Researcher: We start from a nanobody against a DUF7832 domain-containing protein, with each chain numbered sequentially rather than by an antibody scheme.

Target: MFEVIVYDKAKYHYDGDFPKDLSIDQAFVHTGMFLGWIIDNDLFSEEFEEDIEVEIQKFKSREVTGTQIYMECDGVFSNDMLNDEGNEFAQDYFDFENGLYLDDYEETFPEAKDVYDVKDSWENYEKIKKVIQKRNLDWMNQR

Starting binder: EVQLVESGGGLVQAGGSLRLSCVASGITGKLVFMAWYRQPPGNERDWVATIFHRWTTYADSVKGRFTVSRDNAKNTLYLQMNSLEPEDTATYYCWDIRRDIWGQGTLVTVSS

How does it sit?

Modeller: All structures and outcomes here are predictions, with no affinity measurements behind them. The binder's CDR2 lies against a hydrophobic patch around target Leu102 and Val115, and reaches the acidic Asp103 and Glu106. CDR1 and CDR3 share target Tyr12 and the loop carrying Phe96 and Glu97. Binder Trp47 and Thr50 meet target Asp17.

Researcher: What does isoleucine 97 to leucine do in CDR3? The isoleucine packs against target Tyr12.

Modeller: The variant ranks worse than the starting design, which remains the baseline. Leucine only grazes Tyr12. It branches farther from the backbone, which probably spoils the fit against the ring.

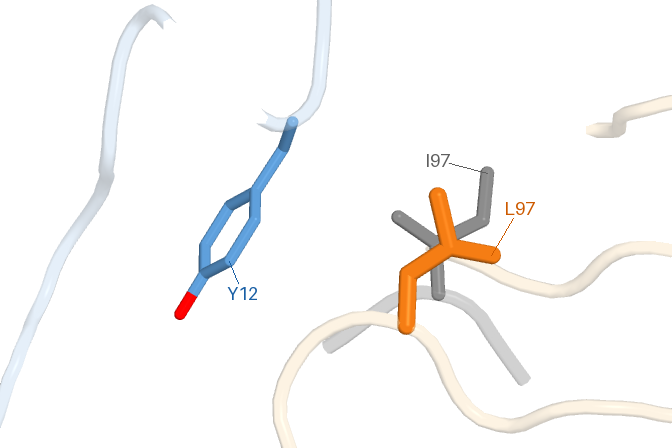
Isoleucine 97 to leucine beside target Tyr12, with the old side chain gray, the new one orange and target residues blue. Dashes in these pictures mark polar contacts in a single prediction; the text goes by what most predictions agree on, which may be fewer bonds.

Researcher: And tryptophan 55 to threonine? This CDR2 ring rests on target Glu106, Asp114 and Val115.

Modeller: It ranks about the same, so tryptophan stays. Threonine packs against target Asp114 and Tyr116 and hydrogen bonds to the Val115 backbone, while binder His53 gains packing on Glu106. These contacts may offset the missing ring.

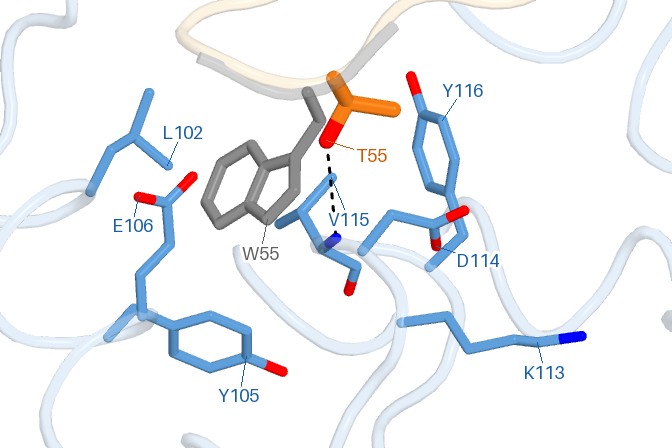
Tryptophan 55 to threonine, near target Glu106, Asp114, Val115 and Tyr116.

Researcher: Take lysine 30 to arginine with arginine 98 to methionine. The CDR1 lysine leans on target Glu97, and the CDR3 arginine forms a salt bridge with it while touching target Tyr12.

Modeller: The pair ranks better and becomes the baseline. Binder Arg30 hydrogen bonds to the backbone of target Phe96, Glu97 and Gly99, adds a backbone-to-backbone bond with Glu97, and forms a salt bridge with Asp103. Binder Met98 packs against target Tyr12 and Phe96. Arginine's many donors plausibly suit the loop, and methionine the aromatic rings, but the credit cannot be divided.

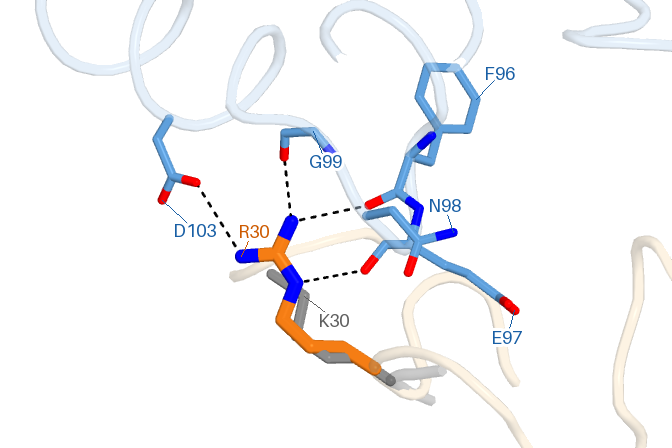
Lysine 30 to arginine, by target Phe96, Glu97, Gly99 and Asp103.

Researcher: What about phenylalanine 33 to proline, where CDR1 meets target Tyr12 and His13?

Modeller: That ranks far worse, with no reliable placement on the target. Proline removes the aromatic ring and constrains the backbone, and either could be responsible. Phenylalanine stays.

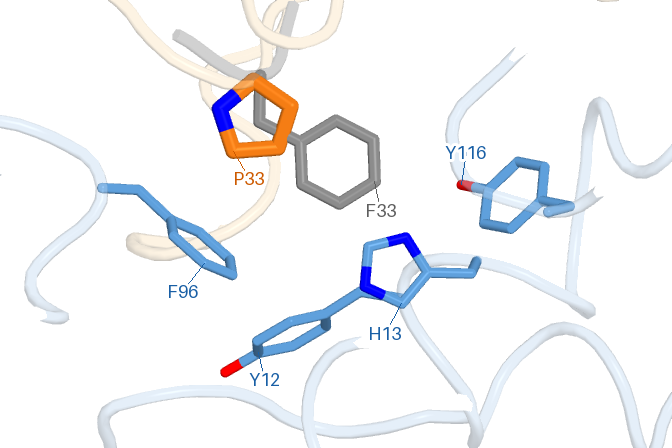
Phenylalanine 33 to proline, near target Tyr12 and His13.

Researcher: In CDR2, binder Phe52 nestles among target His13, Phe96, Leu102 and Val115. How does phenylalanine 52 to histidine fare?

Modeller: Far worse than the baseline, which stands. The complex is no longer confidently predicted. A smaller, polar ring probably suits this largely hydrophobic pocket poorly.

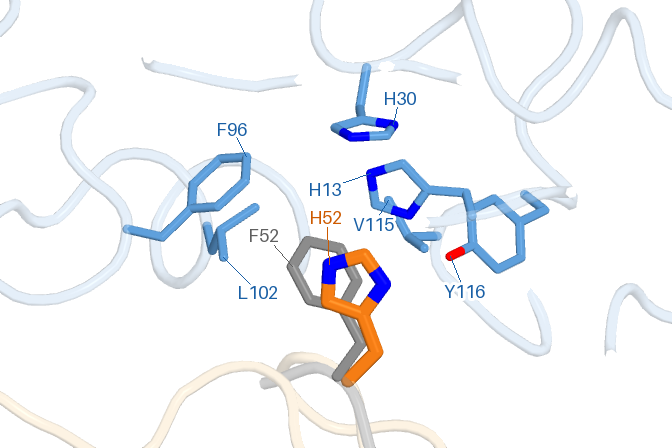
Phenylalanine 52 to histidine, laid onto the earlier pose among target His13, Phe96, Leu102 and Val115.

Researcher: Consider threonine 28 to asparagine with glycine 29 to serine, both in CDR1. The threonine brushes target Asn98, and the glycine brushes Glu97 and Asn98.

Modeller: The ranking hardly moves, and neither is kept. Binder Asn28 finds no lasting contact. Ser29 packs against and hydrogen bonds to target Glu97, but binder Arg30 loses its backbone-to-backbone bond there, which looks like an even trade.

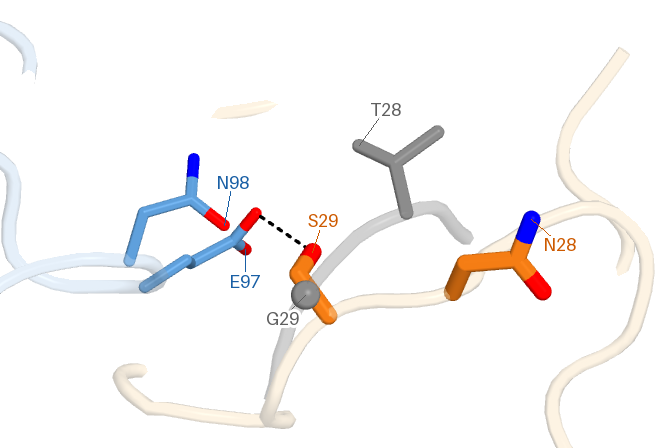
Threonine 28 to asparagine and glycine 29 to serine, beside target Glu97 and Asn98.

Researcher: Back at the contact with target Tyr12, what does isoleucine 97 to methionine give?

Modeller: A variant that ranks worse, so isoleucine remains. Methionine makes only slight contact with Tyr12, and a new hydrogen bond from binder His53 to target Asp103 does not compensate. Together with leucine, this suggests that isoleucine's shape matters beyond its hydrophobicity.

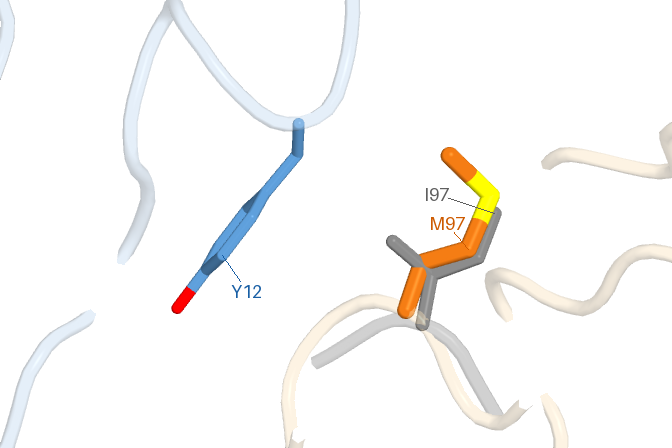
Isoleucine 97 to methionine, beside target Tyr12.

Researcher: Suppose we combine arginine 30 to tyrosine with phenylalanine 33 to glutamate. The arginine holds the target's Glu97 loop and Asp103, and the phenylalanine rests on Tyr12 and His13.

Modeller: This ranks far worse and is dropped, with no dependable pose. Tyrosine cannot reproduce arginine's bonding, and glutamate brings negative charge toward an acidic target. Either might explain the result.

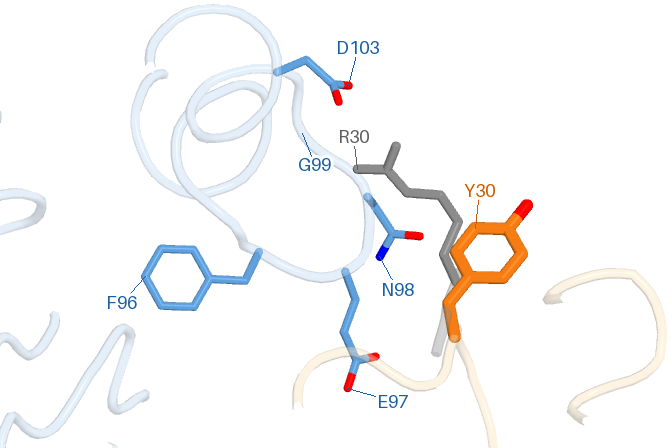
Arginine 30 to tyrosine, near target Phe96, Glu97, Gly99 and Asp103.

Researcher: And arginine 30 to phenylalanine with tryptophan 55 to glycine? That alters the same arginine contacts and the packing on target Glu106, Asp114 and Val115.

Modeller: The baseline stays, as the variant ranks far worse and its placement is uncertain. Phenylalanine has no side-chain donors or charge, while glycine removes packing and may loosen CDR2. Their effects cannot be separated.

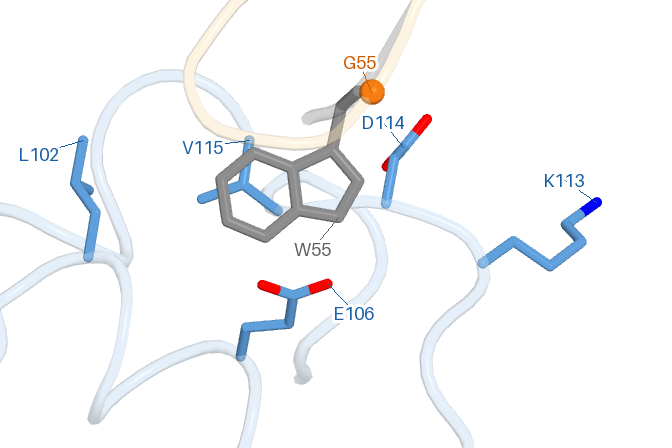
Tryptophan 55 to glycine, laid onto the earlier pose near target Glu106, Asp114 and Val115.

Researcher: What of tryptophan 55 to tyrosine alone, against that same Glu106, Asp114 and Val115 surface?

Modeller: It ranks level with the baseline and is not adopted. Tyrosine lies against target Pro19, Asp114 and Tyr116, and binder Arg54 gains packing on Glu106. As with threonine, the site seems to offer alternative contacts.

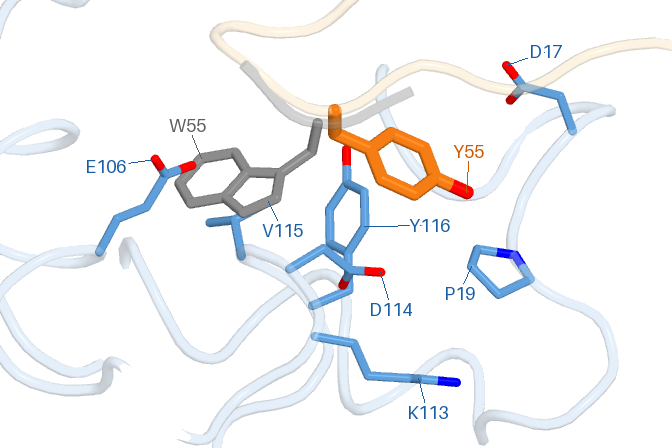
Tryptophan 55 to tyrosine, near target Pro19, Asp114 and Tyr116.

Researcher: Does threonine 28 to asparagine matter by itself? The threonine only skims target Asn98.

Modeller: The ranking is essentially unchanged, and threonine stays. Asparagine just skims target Glu97 and Asn98, so this position is probably too peripheral to contribute much.

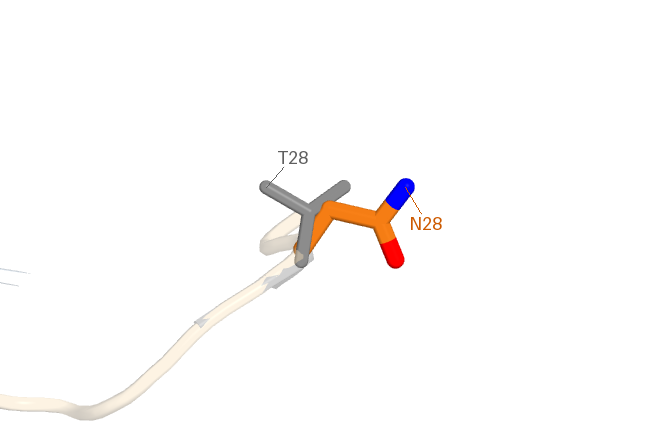
Threonine 28 to asparagine, with no target residue close enough to be drawn.

Researcher: Now phenylalanine 33 to proline with threonine 50 to alanine. The ring meets target Tyr12 and His13, and the CDR2 threonine hydrogen bonds to target Asp17.

Modeller: Together they rank far worse, without a trustworthy pose, and are discarded. Proline alone already does that, so we learn little about losing the threonine's hydroxyl.

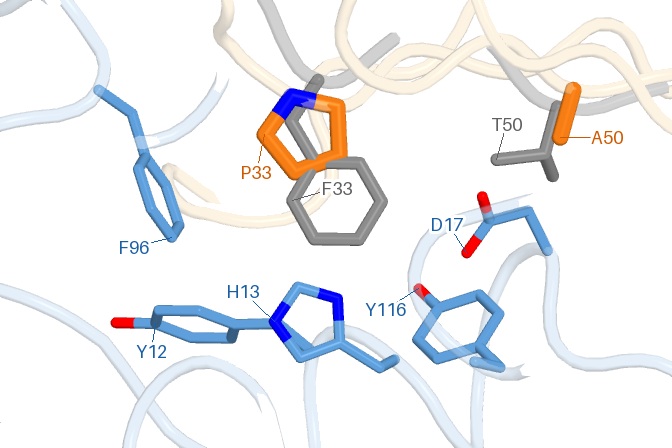
Phenylalanine 33 to proline and threonine 50 to alanine, near target Tyr12, His13 and Asp17.

Researcher: In CDR2, binder Arg54 forms salt bridges with target Asp103 and Glu106. What happens with arginine 54 to asparagine?

Modeller: It ranks better and is carried forward as the baseline. Asparagine hydrogen bonds to Glu106, and the salt bridges are gone. The contacts alone do not explain the gain, though a shorter side chain may cost less to hold in place.

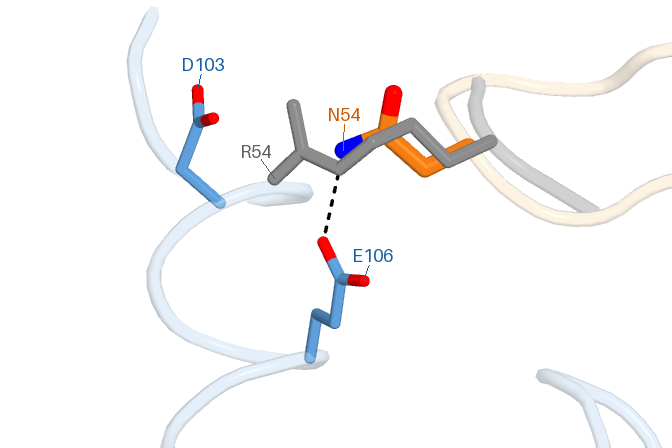
Arginine 54 to asparagine, beside target Asp103 and Glu106.

Researcher: On this baseline, how about glycine 29 to serine alone, at the fringe of target Glu97 and Asn98?

Modeller: It ranks much the same, so glycine remains. Serine again packs against Glu97 and hydrogen bonds to it. Binder Arg30 loses its backbone-to-backbone bond there, and binder Trp47 its hydrogen bond to target Asp17, so gains and losses apparently cancel.

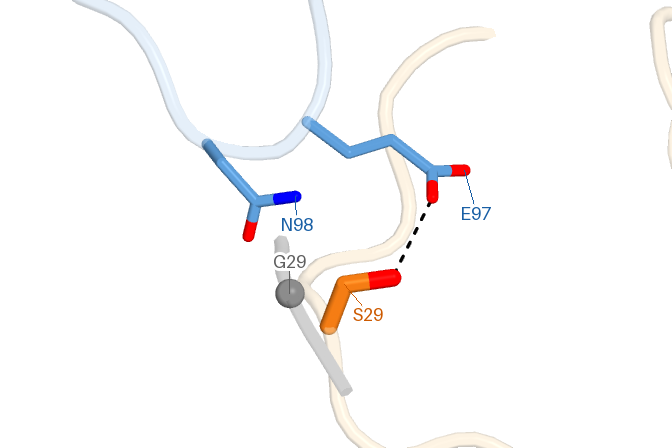
Glycine 29 to serine, beside target Glu97 and Asn98.

Researcher: What follows from arginine 30 to histidine with methionine 98 to isoleucine? The arginine bonds to the target's Glu97 loop and Asp103, and the methionine spans Tyr12 and Phe96.

Modeller: The variant ranks worse and is set aside. Binder His30 hardly reaches Glu97, and Ile98 keeps Tyr12 but loses Phe96. Shorter reach at either position could be the cause. An unfavorable closeness between binder Asp96 and target Glu97 also disappears, without rescuing the variant.

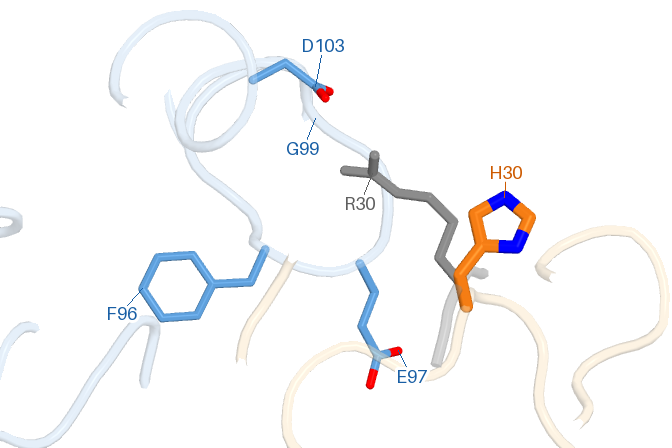
Arginine 30 to histidine, near target Phe96, Glu97, Gly99 and Asp103.

Researcher: And threonine 57 to tryptophan in CDR2? The threonine makes only glancing contact with target Asp17 and Asp114.

Modeller: This one ranks better, giving a new baseline. Tryptophan packs against target Asp114, Val115 and Tyr116 and hydrogen bonds to Asp114, while binder Arg30 gains packing on target Glu97. The large ring likely covers surface that threonine cannot reach.

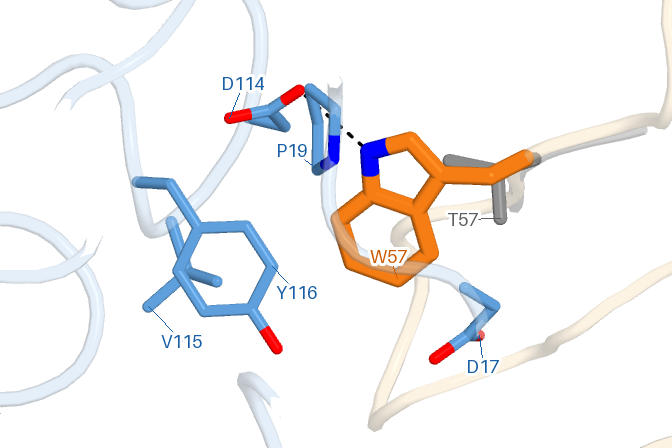
Threonine 57 to tryptophan, by target Asp114, Val115 and Tyr116.

Researcher: How about glycine 29 to serine with methionine 98 to lysine? The glycine brushes target Glu97 and Asn98, and the methionine lies on Tyr12 and Phe96.

Modeller: There is no clear change in rank, and neither is kept. Serine makes its Glu97 contacts, while binder Arg30 loses its packing and backbone-to-backbone bond there. Lysine keeps Tyr12, loses Phe96 and hydrogen bonds to the backbone of target Val6, plausibly another balanced exchange.

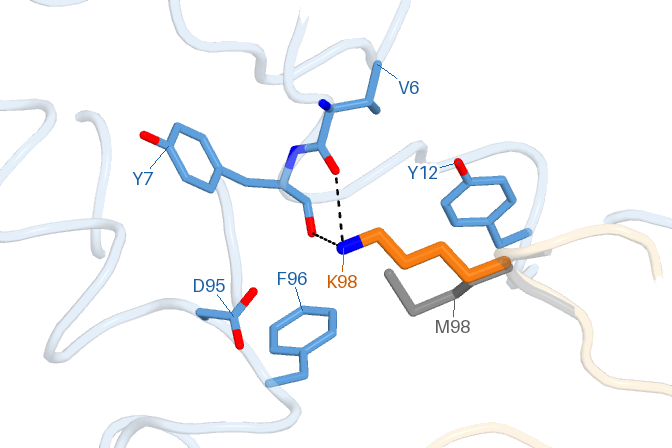
Methionine 98 to lysine, near target Val6, Tyr12 and Phe96.

Researcher: Which design comes out best overall?

Modeller: The one combining lysine 30 to arginine, arginine 54 to asparagine, threonine 57 to tryptophan and arginine 98 to methionine. It ranks far better than the start, with a confidently predicted interface.

Final binder: EVQLVESGGGLVQAGGSLRLSCVASGITGRLVFMAWYRQPPGNERDWVATIFHNWTWYADSVKGRFTVSRDNAKNTLYLQMNSLEPEDTATYYCWDIMRDIWGQGTLVTVSS

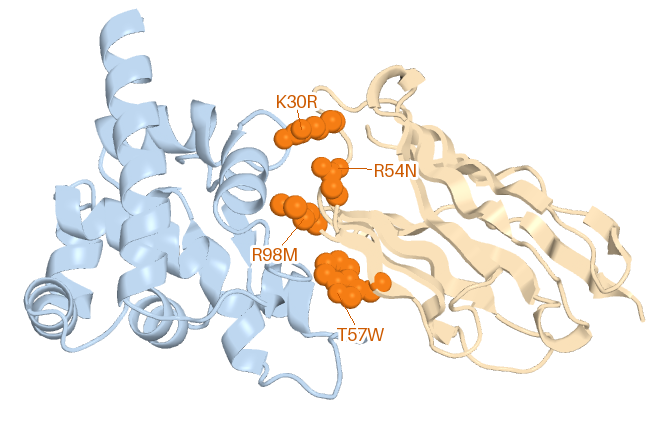
The whole final complex, with the target pale blue, the binder pale orange and side chains that differ from the start as orange spheres.

Researcher: So what does this target want from a binder?

Modeller: The predictions favor hydrophobic packing bordered by well-placed hydrogen bond donors. On the binder, that means Phe52 in the pocket by target Leu102 and Val115, Phe33 and Ile97 against target Tyr12, and Trp57 over target Asp114 to Tyr116. They also favor Arg30 reaching the target's Glu97 loop and Asp103, although it never changes alone. Acidic neighbors do not always call for positive charge, since asparagine outranks arginine at binder position 54.

There appears to be more freedom at binder positions 28, 29 and 55, and a long side chain, methionine or lysine, seems to suit 98. The predictions argue against histidine at 52, proline at 33, leucine or methionine at 97, and the combinations that replace Arg30 with a ring.